A minibinder against a Bacteroidota ACT domain-containing protein

The starting design was a 93-residue minibinder that laid a helix and a strand against an ACT domain-containing protein from Bacteroidota, possibly one domain of a longer chain.

Target: MSSEGNRIVSAKWTTHKILSFLTRIRIMGIDKIGMFNEISNLISKELSINMRTINIEVHDGIFEGILDLYVHNTKDLNNLIMNLIKIKGIDSVRRIETIEG

Starting design: ETLRELAEEIAEEARAYGLGVSVVVEIIDEDDGEVEYLEFYESEAEDDGEEFPSPEAQVEILERMNALMDFAQRRSSKKKRRTYRFTFDNRRQ

The binder's third strand paired backbone to backbone with the target strand running from R52 to H59. Alongside it, the binder's second helix rested on the target helix bearing F36, N37, S40, S44 and K45. All structures and effects on binding here are a model's predictions, and none was measured. Each trial mutated the working design, the best so far; mutated residues are always the binder's.

Trial 1, R85L/F86Y, changed the strand where R85 lay against target N55 and F86 paired with and packed on target I54. It ranked worse. L85 took over the contacts with target I54, Y86 moved to target T53, and binder K78 lost its backbone bond to target D60. The strand seems to have slipped out of register.

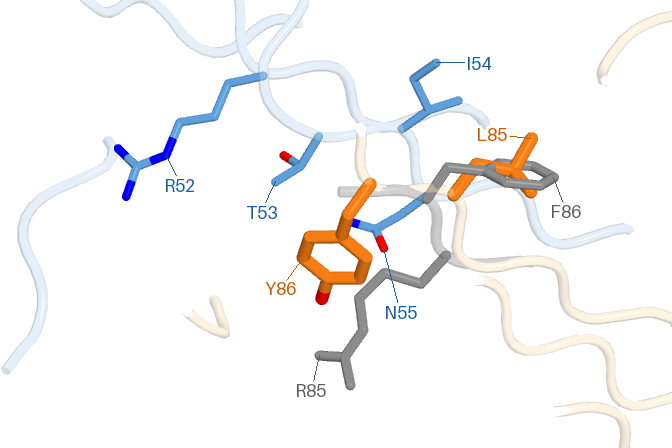
R85L/F86Y near target R52, T53, I54 and N55, with old side chains gray, new ones orange and target residues blue. Dashes in these pictures mark polar contacts in a single prediction; the text follows the consensus of the predictions, so the two can differ.

Trial 2, F52P/R85N/F86L, changed the same pair and also F52, a loop residue touching target Y70. The ranking hardly moved. P52 had no lasting contact, N85 hydrogen-bonded to target N55, and L86 preserved the hold on target I54, suggesting that position 86 did not need a ring.

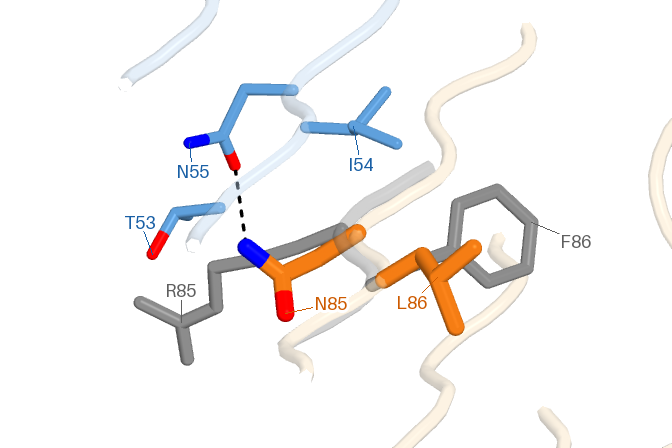
R85N/F86L beside target T53, I54 and N55.

In trial 3, Q73I/Y84D/F86L, helix residue Q73 had bonded to target D31 and touched I33, while Y84 and F86 had paired with target I56 and I54. The set was predicted to be very harmful, and the model could not place the binder reliably. F86L had been tolerated before, so suspicion falls on the other mutations, especially a charged aspartate facing the hydrophobic target I56.

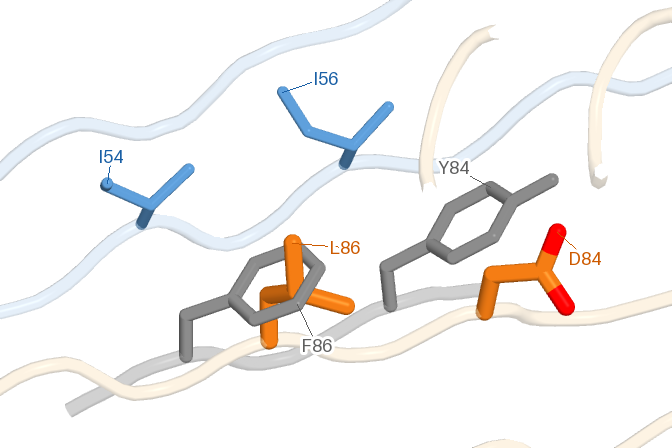
Y84D/F86L laid onto the earlier pose, with target I54 and I56.

Trial 4, R85S/F86L, returned to the residues facing target N55 and I54. It ranked better and became the working design. S85 hydrogen-bonded to target N55, L86 kept the pairing and packing with I54, and binder Q73 and R74 made new contacts with target I33. A small polar residue beside a hydrophobic one plausibly matched the target's alternating side chains, though neither mutation was tested alone.

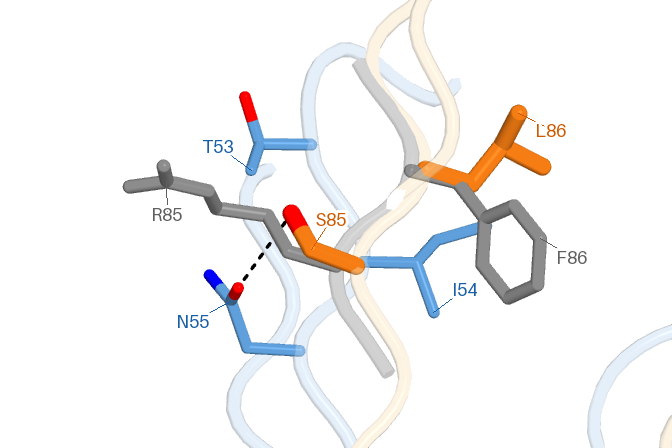
R85S/F86L with target T53, I54 and N55.

Trial 5 was E30Y/R81Q/D89W. E30 and R81 had both hydrogen-bonded to target H59, R81 had also formed a salt bridge with target E57, and D89 had only grazed target R52. The mutations were expected to hurt. Y30 and W89 found no stable partner, and Q81 made a neutral hydrogen bond to target E57. Losing the charge pair and the bonds to target H59 may explain the drop.

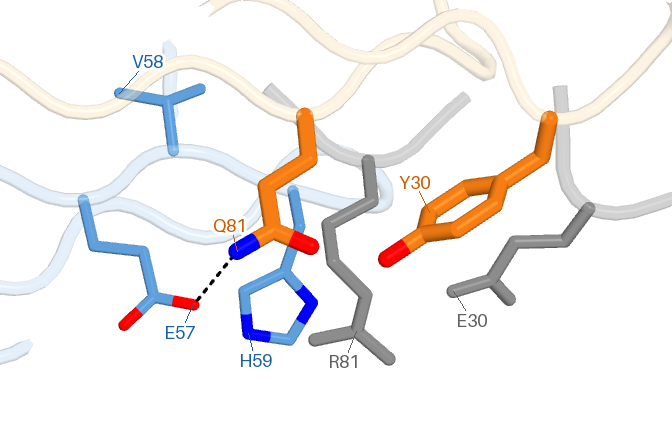
E30Y/R81Q near target E57, V58 and H59.

Trial 6, F52R/D89A, replaced a ring resting on target N50 and Y70 and the aspartate skimming target R52. This was predicted to be harmless, without a gain, and was not kept. The new arginine touched target Y70 and bonded to S20, while A89 made no lasting contact. Both positions appeared peripheral.

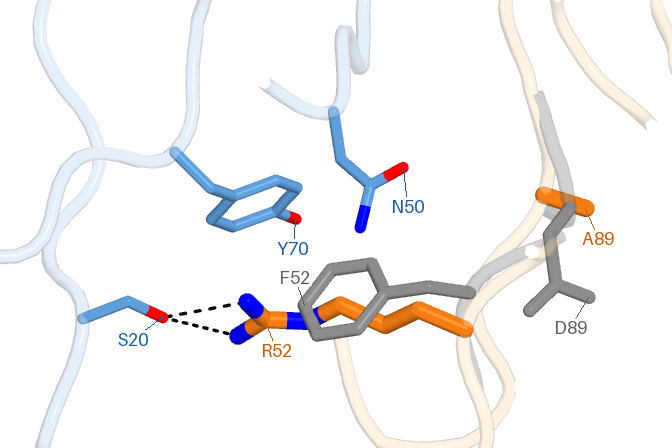
F52R/D89A, with target S20, N50 and Y70.

In trial 7, E30N/R82P/T83V, E30 had bonded to target H59 and T83 had touched E57. R82 had paired with target V58 and formed a salt bridge with D31. The variant ranked far worse. The binder shifted, with N30 and P82 scarcely reaching the target and V83 lying on target H59. Proline has no backbone NH to donate, so it probably broke the strand pairing.

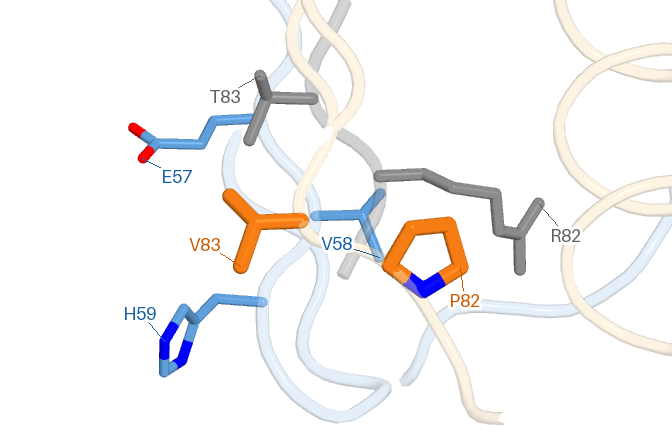
R82P/T83V by target E57, V58 and H59, with the old binder laid onto the new pose.

Trial 8, V59Y/R82Y, changed that arginine again, along with the helix valine against target S44 and K45. It ranked about level with the working design, which stayed. Y59 touched target N41 and K45, and Y82 gave up the salt bridge but still paired with and packed on target V58. The backbone pairing seemed to matter more than the charge.

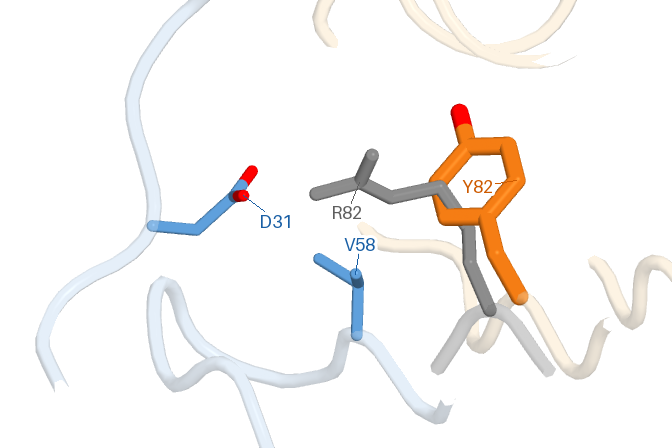
R82Y with target D31 and V58.

Trial 9, R82Y/L86K, altered the residues paired with target V58 and I54. It was predicted to destabilize the complex severely. Y82 slid to target I56, K86 bonded to target N50, and binder F88 came unpaired from target R52. Since R82Y had been tolerated in trial 8, the likelier cause was a charged lysine where leucine had covered target I54.

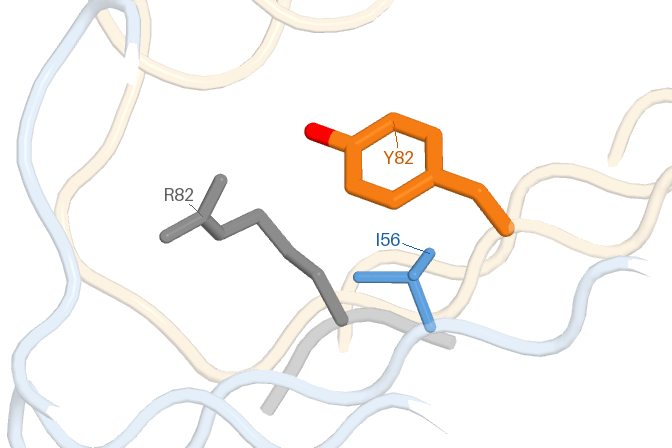
R82Y with target I56, the old binder laid onto the new pose.

Trial 10 was Q58N/Y84F. Q58 had reached from the helix to target S44 and the backbone of I49 and M51, and Y84 had paired with target I56. The result ranked worse. F84 kept the tyrosine's contacts, whereas N58 still bonded to target S44 and M51 but lost the I49 bond and its packing. Asparagine may have been too short, although the missing tyrosine hydroxyl could also have mattered.

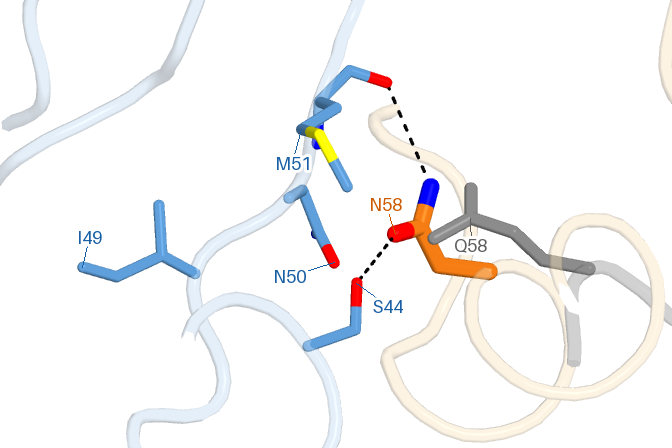
Q58N among target S44, I49, N50 and M51.

In trial 11, F52P/P55L/N66S, F52 had touched target N50 and Y70, P55 had lacked a regular partner, and N66 had packed on target F36 and N37 while bonding to N37 and S40. The combination was predicted to stabilize the complex and became the working design. L55 now lay against target S48 and N50, P52 had no persistent contact, and S66 only touched target N37. Leucine's added packing may have outweighed the lost hydrogen bonds, but no mutation was isolated.

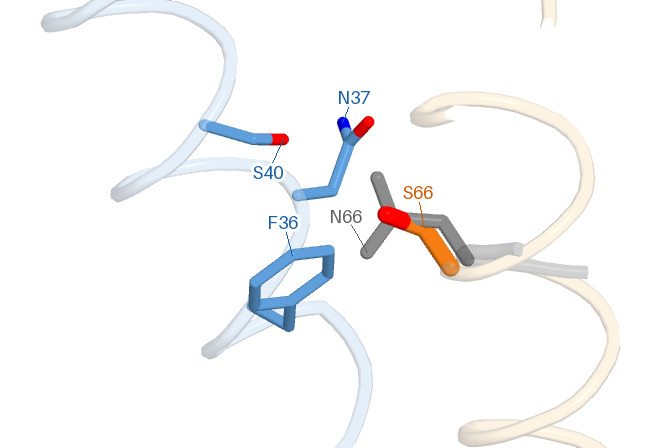
N66S beside target F36, N37 and S40.

Trial 12, V59I/K78R, made conservative swaps at the valine on target S44 and K45 and the lysine whose backbone bonded to target D60. They were expected to make little difference and were not carried forward. Both kept the old contacts, and the extra bond from R78 to the backbone of target D60 brought no evident benefit.

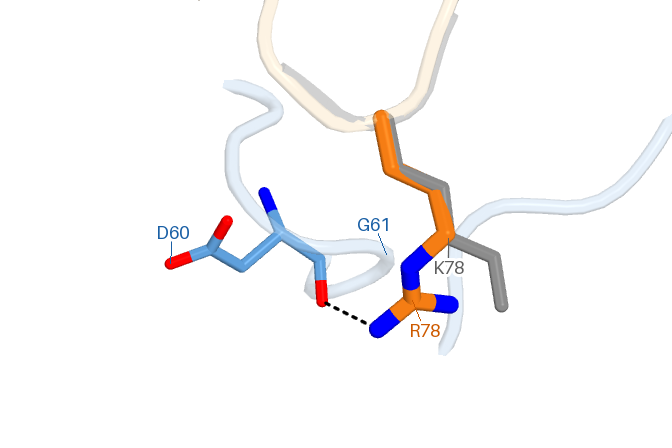
K78R next to target D60 and G61.

Trial 13, Q58N/R74I/T83D, replaced residues that bonded to target M51, rested on I33 and brushed I56 and E57, respectively. It ranked much worse. In a shifted pose, N58 bonded to target N50 and M51, I74 hardly reached target I33, and binder E30 left target H59. D83 bonded to that histidine but sat close to target D60, so repulsion between the acids may have contributed.

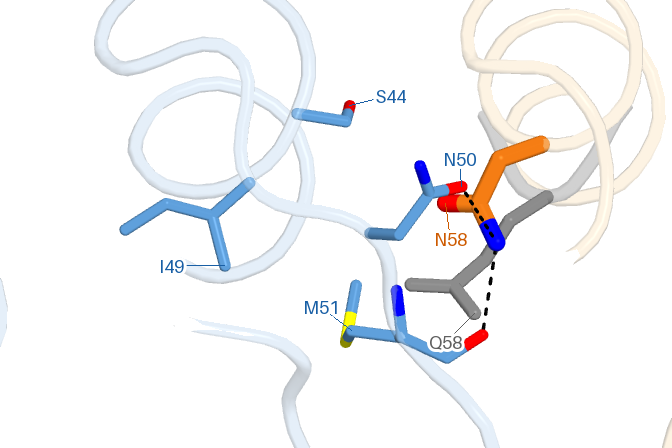
Q58N near target S44, I49, N50 and M51, with the old binder laid onto the new pose.

Trial 14, V59I/K78R/F88M, repeated the swaps facing target S44, K45 and D60 and added one at F88, whose backbone paired with target R52. This was predicted to be harmful. Because the first two were neutral together in trial 12, the comparison points to F88M. Yet M88 kept the pairing and added packing on target M51, so the contacts do not explain the loss.

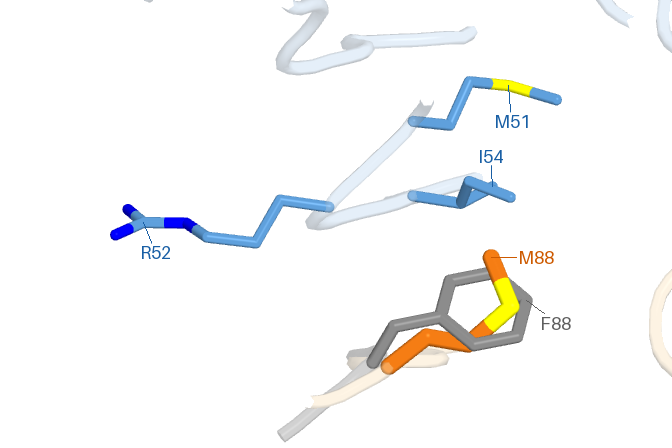
F88M with target M51, R52 and I54.

In trial 15, L55M/Q73K/R82Y, L55 had touched target S48 and N50, Q73 had touched D31 and I33, and R82 had engaged D31 and V58. The changes were expected to hurt. M55 extended to target S44 and K73 formed a salt bridge with target D31, but Y82 kept only its backbone pairing, and binder K78 let go of target D60. The new contacts apparently did not offset a looser end of the strand.

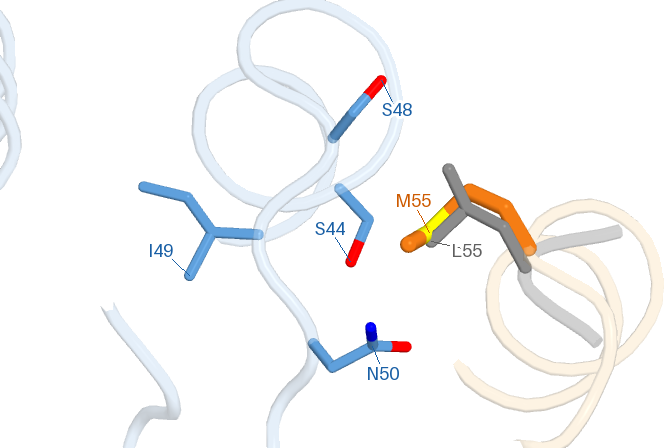
L55M near target S44, S48, I49 and N50.

Trial 16, Q73Y/F88M, changed the glutamine against target D31 and I33 and the phenylalanine paired with target R52. The ranking fell sharply. Y73 added contact with target K32, but the binder moved and M88 paired with target I54 instead. Methionine had stayed in register in trial 14, so the bulky tyrosine may have helped displace the binder.

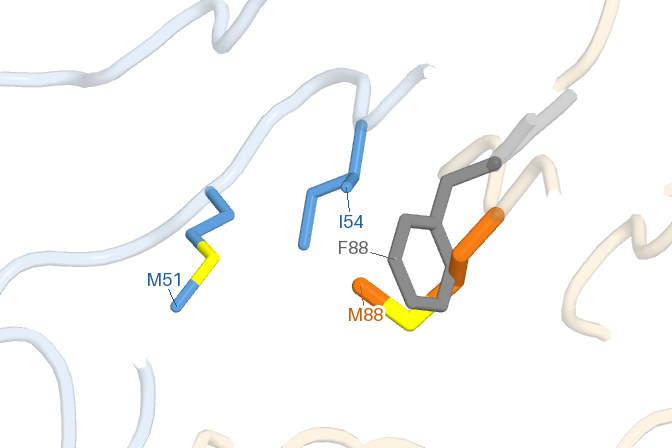
F88M by target M51 and I54, with the old binder laid onto the new pose.

Trial 17, S66F/Q73A/R82G, replaced residues touching target N37, D31 and I33, and D31 and V58, respectively. It was predicted to be very harmful, and no dependable pose emerged. With no contacts to read, one can only infer that phenylalanine crowded the target helix, that alanine and glycine removed packing, or that glycine loosened the strand.

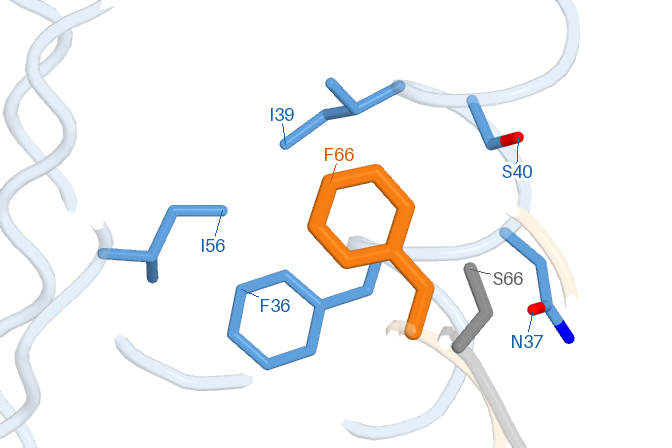
S66F with target F36, N37, I39, S40 and I56.

Trial 18 was L62F/R82K/L86G. L62 had nestled against target F36, S40 and M51, while R82 and L86 had paired with target V58 and I54. It ranked far worse. The pose changed, with F62 also reaching target I54, K82 left unpaired and G86 pairing with target I56. Glycine's missing side chain probably freed the strand to slide, perhaps aided by the larger ring at position 62.

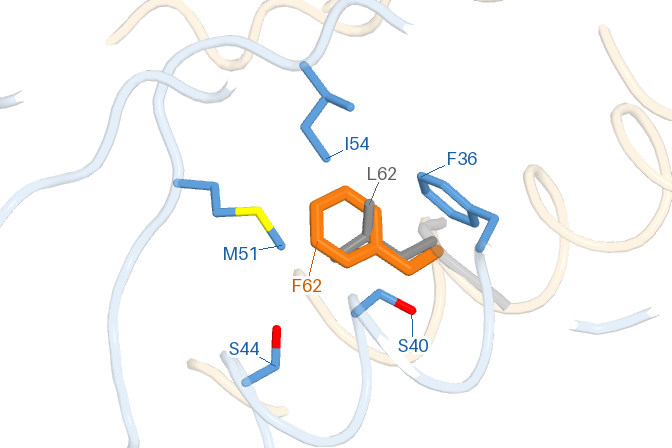
L62F among target F36, S40, S44, M51 and I54.

The best design overall came from trial 11 and carried F52P/P55L/N66S/R85S/F86L. It ranked better than the start, and its interface was predicted with confidence.

Final design: ETLRELAEEIAEEARAYGLGVSVVVEIIDEDDGEVEYLEFYESEAEDDGEEPPSLEAQVEILERMSALMDFAQRRSSKKKRRTYSLTFDNRRQ

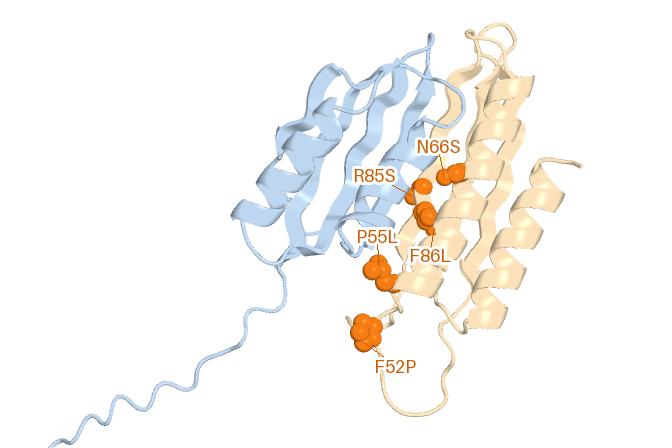
The final complex, with the target pale blue, the binder pale orange and the side chains changed from the start as orange spheres.

The predictions favor a binder strand held in register, with positions 82, 84, 86 and 88 paired to target V58, I56, I54 and R52. The best design used arginine at 82, tyrosine at 84, leucine at 86 and phenylalanine at 88, with a small hydrogen-bonding serine at 85 facing target N55. Binder E30 and R81 supplied polar partners for target H59, and R81 a positive charge for E57.

On the helix, the predictions favor hydrophobic side chains such as L62, M65 and M69 over target F36, and leucine at 55 against target S48 and N50. They also favor keeping glutamine at 58 and 73 and a modest side chain at 66. Binder positions 52, 59 and 89 looked more forgiving.

The things to avoid, mostly inferred from combined mutations, are proline or glycine in the paired strand, charges facing target I54 or I56, an acid near target D60, and large rings at binder positions 62, 66 or 73. Added contacts were not predicted to compensate when the strand lost its register.